# Nanobody substitutions at the surface of Cmr5

The target is the bacterial CRISPR type III-B/RAMP module-associated protein Cmr5.

Target sequence: MEFSKAELEKAISLLSSTIINCEKMQLKFSEGTSQHSLLRNRIKALYISKSLLSWDKTTNYTRKDLREALPPIVSIINKTKKAQSKYEKGSSQFNRFQHIIQAMLISKTFIESQINIDSEL

Starting nanobody, numbered sequentially rather than by an antibody scheme: QVQLVESGGGLVQPGGSLRLSCAASGFTSSEYSSYDMGWFRQAPGQGLEAVAAISGDGSTTYYADSVKGRFTISRDNSKNTLYLQMNSLRAEDTAVYYCAAGEIFDRRDYGLIEYWGQGTLVTVSS

Every structure and every verdict on binding here comes from computation, not measurement.

## Candidate 1

Do D109→I and E114→K, both in the binder's CDR3 loop, undermine what the starting design already does well against the target?

Prediction: Yes, they undermine it, and the starting design remains the incumbent, the best design so far.

In the incumbent, D109 forms salt bridges with target R42 and K79 and rests against target L38, while E114 pairs with target R96. Isoleucine cannot form a salt bridge, and lysine would face a like charge. The candidate has no reliable modelled pose, so lost charge pairing is an inference, and neither substitution can be blamed alone.

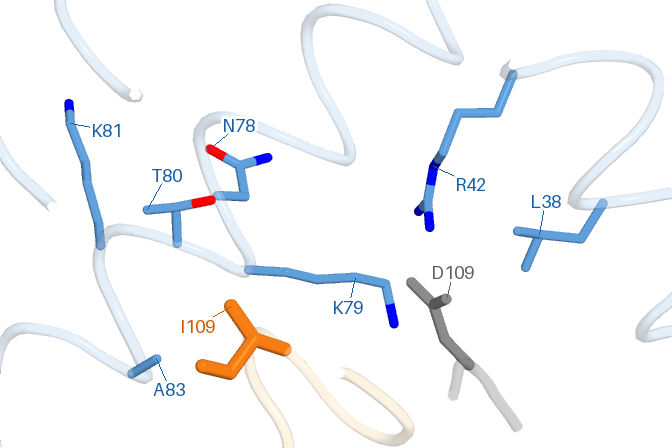
D109→I laid onto the incumbent's pose, with the old side chain gray, the new one orange and target residues, including L38, R42 and K79, blue. These views use one predicted model apiece and draw its polar contacts as dashes; the discussion ignores those that don't recur across predictions.

## Candidate 2

Is this binder improved by R108→L and G111→D in CDR3?

Prediction: It appears not; computed binding worsens.

Binder R108 hydrogen-bonds to target Q35 through its backbone, which leucine could in principle also do. Binder G111 only grazes target N21, L39 and R42. An aspartate might seem a good partner for that arginine, but it needs more room than glycine and allows fewer backbone shapes. No dependable pose emerges to show which substitution does the harm.

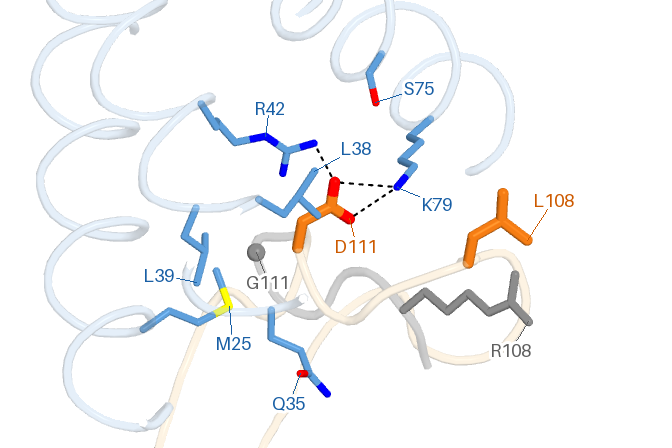
G111→D and R108→L with target residues including M25, Q35, L39 and R42.

## Candidate 3

True or false: the candidate with D36→E in CDR1 and R108→L in CDR3 is expected to bind less tightly than the incumbent.

Prediction: True, it is expected to bind less tightly.

Binder D36 forms a salt bridge with target K86. Glutamate keeps the charge but carries it one carbon farther out, which may suit the site poorly. Leucine at 108 could also disturb the stretch of backbone that bonds to target Q35. The candidate cannot be placed with confidence, and the two effects cannot be separated.

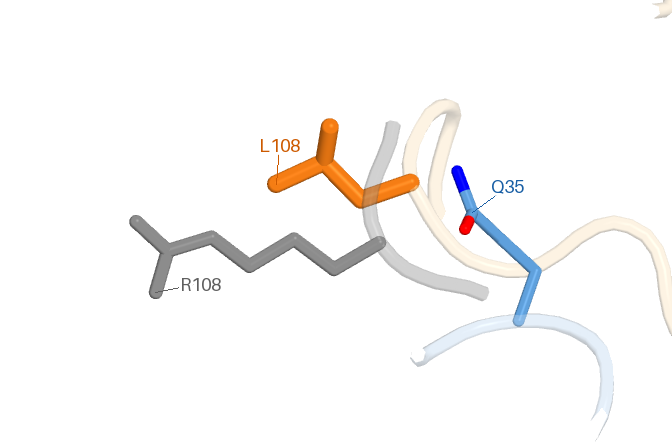
R108→L beside target Q35.

## Candidate 4

Does D109→N alone undermine the incumbent's hold on the target?

Prediction: Yes, the modelled hold weakens.

Asparagine is nearly the size of aspartate and can still form hydrogen bonds, but it is neutral. It cannot keep the salt bridges to target R42 and K79, and the binding pose becomes uncertain. Because so little else changes, the result suggests that the negative charge at binder position 109 matters in itself.

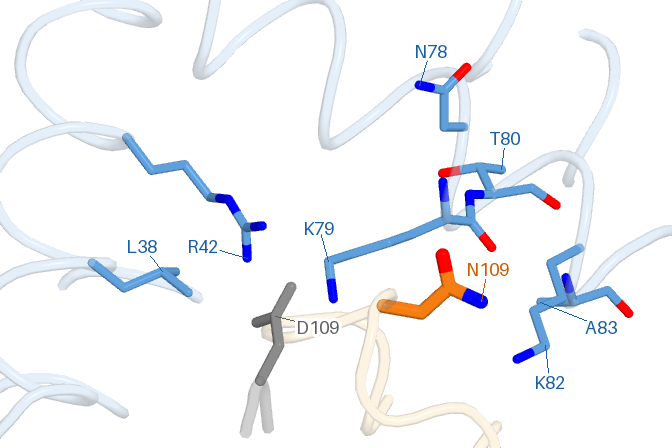
D109→N overlaid on the incumbent's pose, with target residues including L38, R42 and K79.

## Candidate 5

Is the binder improved by Y35→L in CDR1 together with G111→I in CDR3?

Prediction: It appears not; predicted binding declines.

Binder Y35 has no consistent contact with the target, though it could help shape its own loop. Binder G111 lies just within reach of target N21, L39 and R42, where a branched isoleucine may be too bulky. Crowding is plausible, but with two substitutions and no trustworthy pose it remains a conjecture.

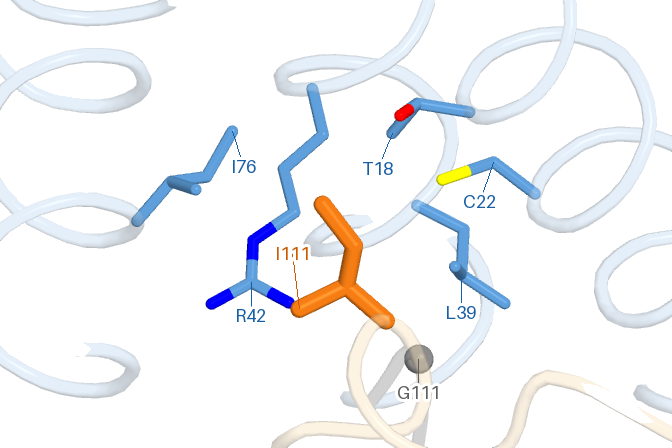
G111→I with target T18, C22, L39, R42 and I76.

## Candidate 6

True or false: with D109→R and Y110→R in CDR3, the binder is predicted to hold the target less tightly than the incumbent does.

Prediction: True, its computed grip is looser.

Arginine at 109 would put a positive charge beside target R42 and K79, replacing attraction with repulsion. At 110 it removes an aromatic residue that lies against target F29 and Q35 and whose backbone bonds to Q35. Either loss could matter, and the model settles on no clear arrangement for the pair.

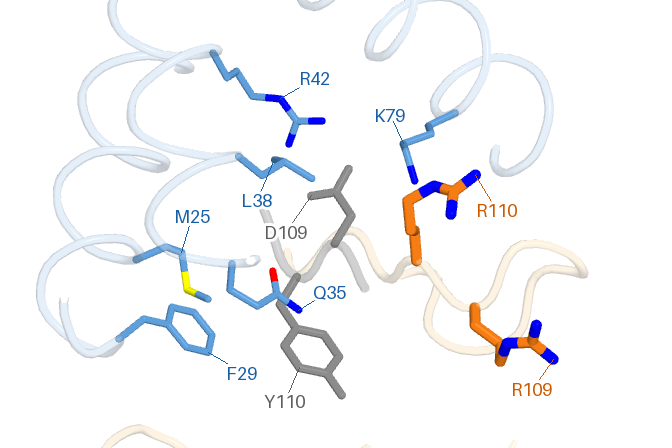
D109→R and Y110→R laid onto the incumbent's pose, with target residues including F29, Q35, R42 and K79.

## Candidate 7

Does R108→D undermine what the incumbent does well?

Prediction: Yes, it undermines the computed binding.

An extra acid might look attractive near the target's basic residues. Yet binder R108 bonds to target Q35 through its backbone, so that contact does not explain the loss, and the new pose is unresolved. Perhaps arginine helps maintain the shape of CDR3, which would also fit the two candidates carrying leucine here.

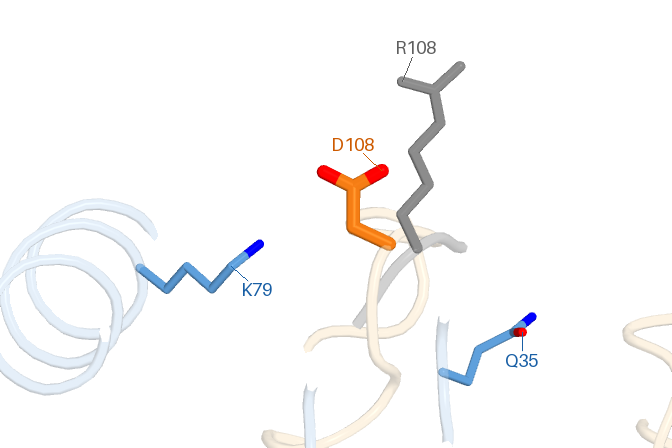
R108→D with target Q35 and K79.

## Candidate 8

Is this binder improved by E114→P near the end of CDR3?

Prediction: It appears not; modelled binding worsens.

Proline removes the acid that pairs with target R96, and it also restricts the backbone and removes an amide hydrogen. No convincing pose results. Loss of the salt bridge would fit both this candidate and the earlier one with lysine, although a distorted loop could contribute.

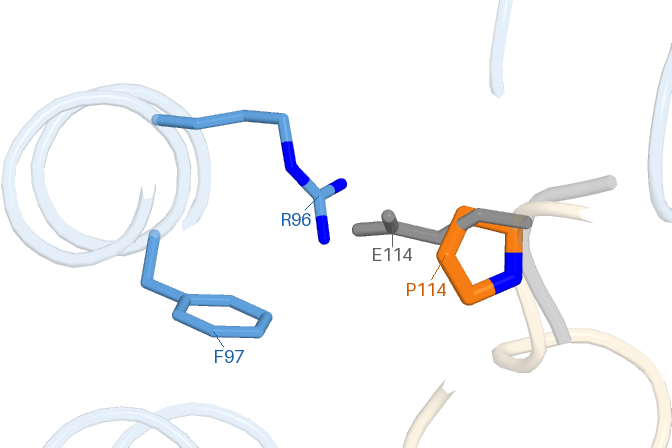
E114→P with target R96 and F97.

## Candidate 9

True or false: the candidate with E103→N in CDR3 is expected to bind less tightly than the incumbent.

Prediction: False; it is expected to bind far more tightly. It becomes the incumbent, and N103 is carried forward.

Binder E103 lies against target A83 and forms a salt bridge with target K86. The shorter, neutral asparagine instead hydrogen-bonds to the backbone of target K79, and the pose shifts. In CDR1, the S33 backbone gains a bond to target Q93, while S34 leaves target Y87 to touch target S92 and bond through its backbone to target R96. Framework L48 loses its packing against target K28.

An amide can donate a hydrogen bond to a backbone carbonyl, which a carboxylate cannot. That may let the binder seat itself better overall, even at the price of a salt bridge.

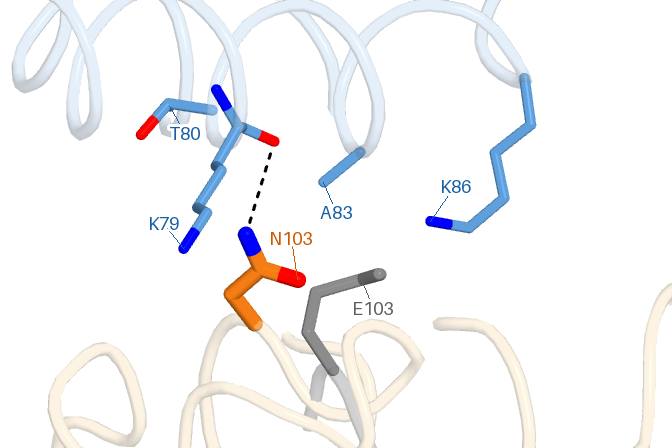
E103→N with target K79, T80, A83 and K86.

## Candidate 10

Do S34→D in CDR1 and D109→W in CDR3 undermine the new incumbent's strengths?

Prediction: Yes, they undermine them severely.

Binder S34 now nestles against target S92 and R96, and D109 still pairs with target R42 and K79. Aspartate at 34 might attract R96, but tryptophan at 109 replaces a compact acid with a large neutral ring system. The loss agrees with candidate 4, although without a credible pose or a separate test, S34→D may share the blame.

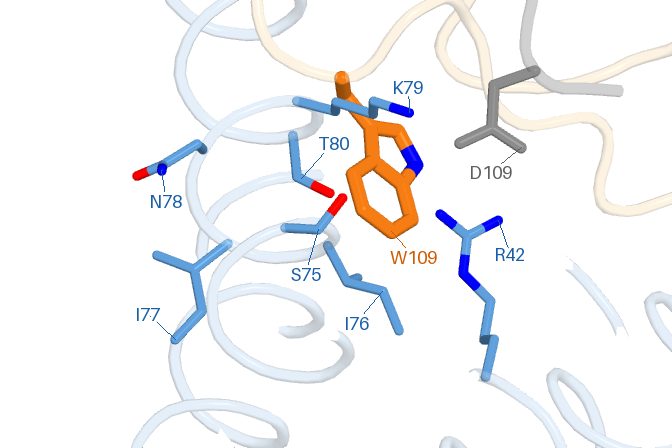
D109→W overlaid on the incumbent's pose, with target residues including R42, S75, I76 and K79.

## Candidate 11

Is the binder improved by D36→T together with D109→E?

Prediction: It appears not; predicted binding falls sharply.

In the incumbent, D36 pairs with target K86 and both touches and hydrogen-bonds to target Y87. Threonine gives up the charge. Glutamate at 109 keeps its charge but may overreach target R42 and K79. The candidate's placement is uncertain, so the cost cannot be assigned to either site.

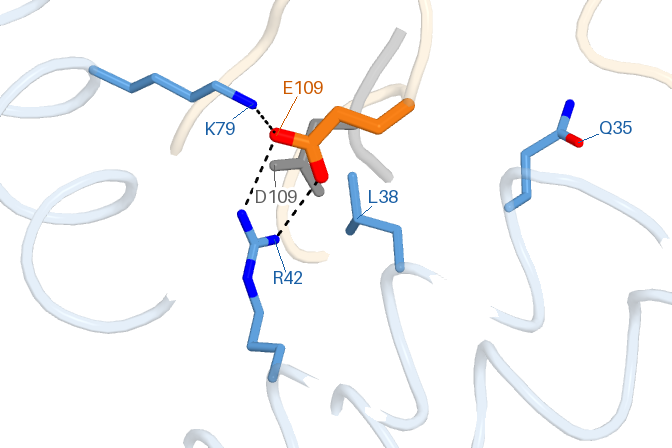
D109→E with target Q35, L38, R42 and K79.

## Candidate 12

True or false: with D36→E as its only new substitution, the binder is predicted to bind less tightly than the incumbent.

Prediction: True, and by a wide margin.

Binder E36 keeps the salt bridge to target K86, but loses the hydrogen bond and packing with target Y87 and leans on target F97 instead. Holding the same charge pair with a longer side chain may compromise the surrounding fit. A conservative substitution can be costly even when its most obvious contact survives.

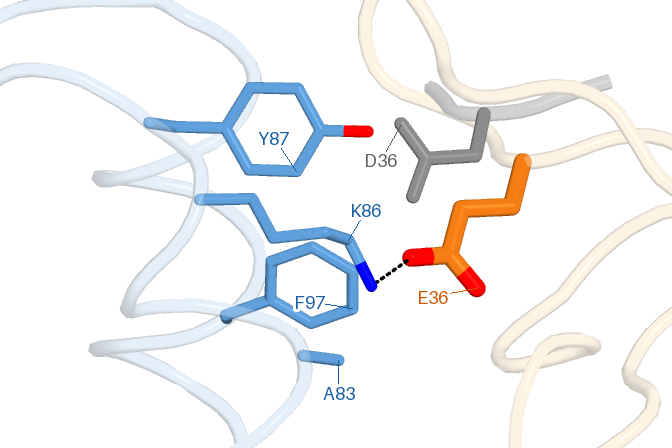
D36→E with target A83, K86, Y87 and F97.

## Candidate 13

Does T28→S in CDR1 undermine what the incumbent does well?

Prediction: No, it roughly keeps pace. The incumbent stays, with T28.

Neither threonine nor serine at this binder position makes a lasting contact with the target. The substitution keeps the hydroxyl and removes only a methyl group away from the interface, which probably explains why it matters so little.

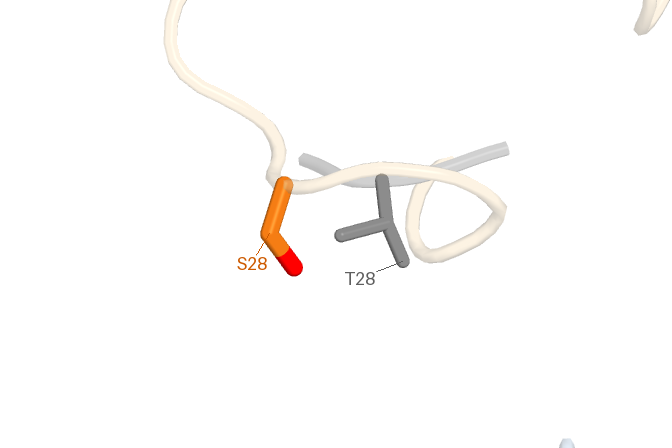
T28→S, with no target residue near enough to be drawn.

## Candidate 14

Is this binder improved by G111→V?

Prediction: It appears not; computed binding is much worse.

Binder G111 skims target N21, C22, M25, L39 and R42. Such light contact might suggest a cavity to fill, yet valine leaves the binder without a well-defined pose. This isolates position 111 and agrees with the candidates carrying aspartate or isoleucine there. Either space is tight, it seems, or the loop needs glycine's backbone freedom.

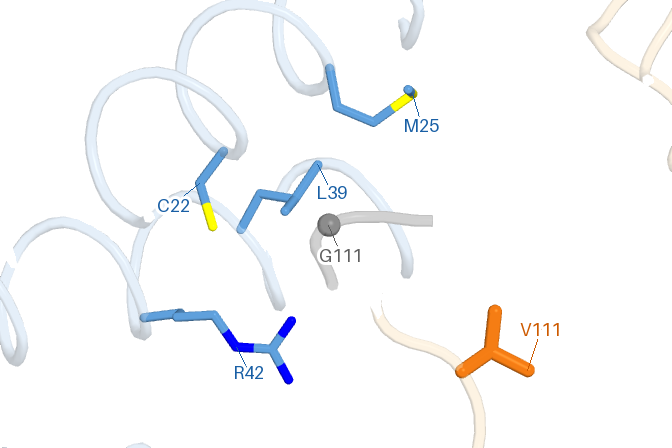
G111→V laid onto the incumbent's pose, with target C22, M25, L39 and R42.

## Candidate 15

True or false: the candidate with D36→Y in CDR1 and I104→V in CDR3 is expected to bind less tightly than the incumbent.

Prediction: False; it is expected to bind more tightly. Both substitutions are carried forward in the new incumbent.

Binder Y36 gives up aspartate's contacts with target K86 and Y87 and makes no persistent ones of its own. Meanwhile V104 settles against target K79 and A83, where isoleucine has no stable contact. The pose shifts again. Binder S30 gains a hydrogen bond to target S92, and binder S33 now bonds to target Q93 through its side chain, its backbone switching to target Y87. Binder S34 loses its packing against target S92 and R96.

The smaller valine may fit well against alanine and the hydrocarbon part of lysine, but neither substitution can take the credit alone. The salt bridge from position 36 is evidently dispensable in this pose.

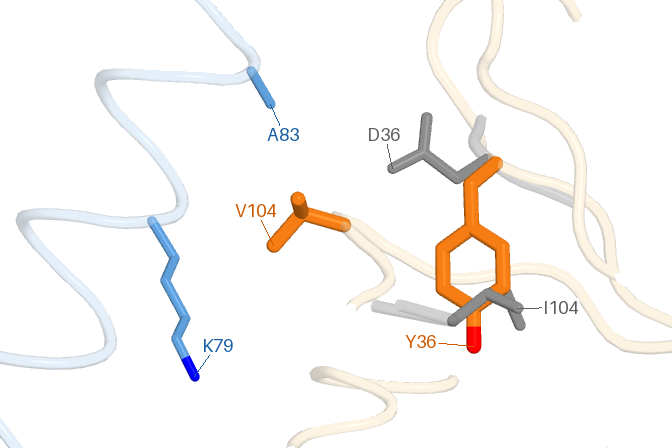
D36→Y and I104→V, with the previous binder laid onto the new pose beside target K79 and A83.

## Candidate 16

Do D109→E and E114→H in CDR3 undermine what this incumbent does well?

Prediction: Yes, they undermine it badly, and the incumbent stays.

Binder D109 still pairs with target R42 and K79, and binder E114 with target R96. Glutamate lengthens the first acid, while histidine removes the second, and no reliable pose remains. Disrupted charge pairing is a likely cause, though neither substitution is tested alone.

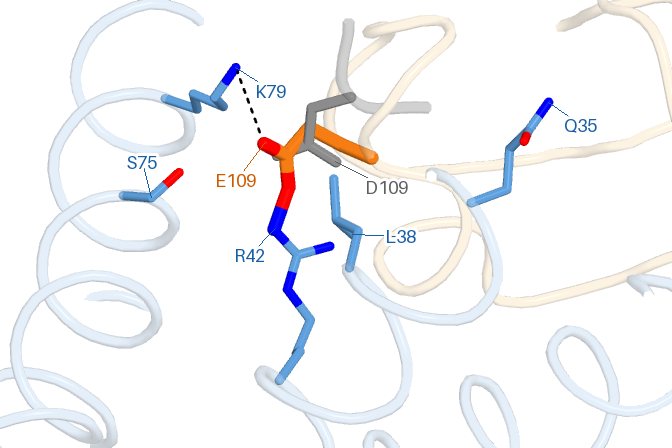
D109→E with target Q35, L38, R42, S75 and K79.

## The design and its interface

The best design overall is candidate 15, carrying D36→Y, E103→N and I104→V. Its predicted binding is far better than the starting design's, and its interface is modelled with confidence.

Final sequence: QVQLVESGGGLVQPGGSLRLSCAASGFTSSEYSSYYMGWFRQAPGQGLEAVAAISGDGSTTYYADSVKGRFTISRDNSKNTLYLQMNSLRAEDTAVYYCAAGNVFDRRDYGLIEYWGQGTLVTVSS

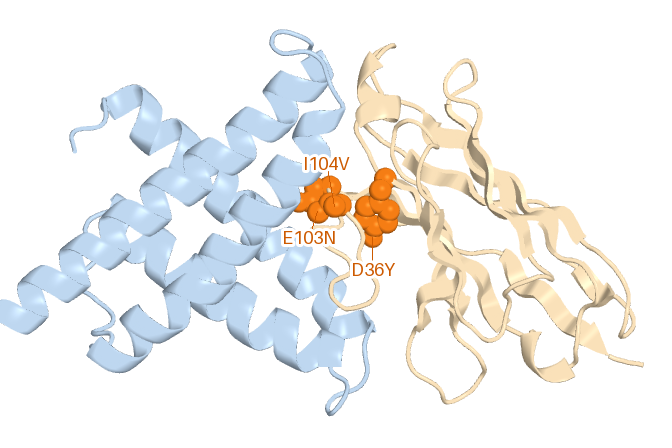
The whole final complex, with the target pale blue, the binder pale orange and the side chains that differ from the start as orange spheres.

The predictions favor a CDR3 that meets the target's basic residues with well-placed acids: D109 for target R42 and K79, and E114 for target R96. They favor keeping binder R108, whose backbone bonds to target Q35, and glycine at 111, whose backbone bonds to target R42. Beside target K79, T80 and A83, they prefer a neutral amide at 103, now bonded to T80, and a compact valine at 104, the latter tested only with Y36.

The favored design also covers target M25 and F29 with aromatic and aliphatic side chains: Y110 and I113 from CDR3, and F40 and L48 from the framework. Small, polar S30, S33 and S34 in CDR1 supply hydrogen bonds around target Y87, S92, Q93 and R96. These roles rest on modelled contacts rather than individual substitutions.

The predictions argue against removing the acids at 109 and 114, adding a side chain at 111, or assuming that glutamate can stand in for aspartate. They favor charge where its reach suits the target, and neutral residues where those allow a better overall fit.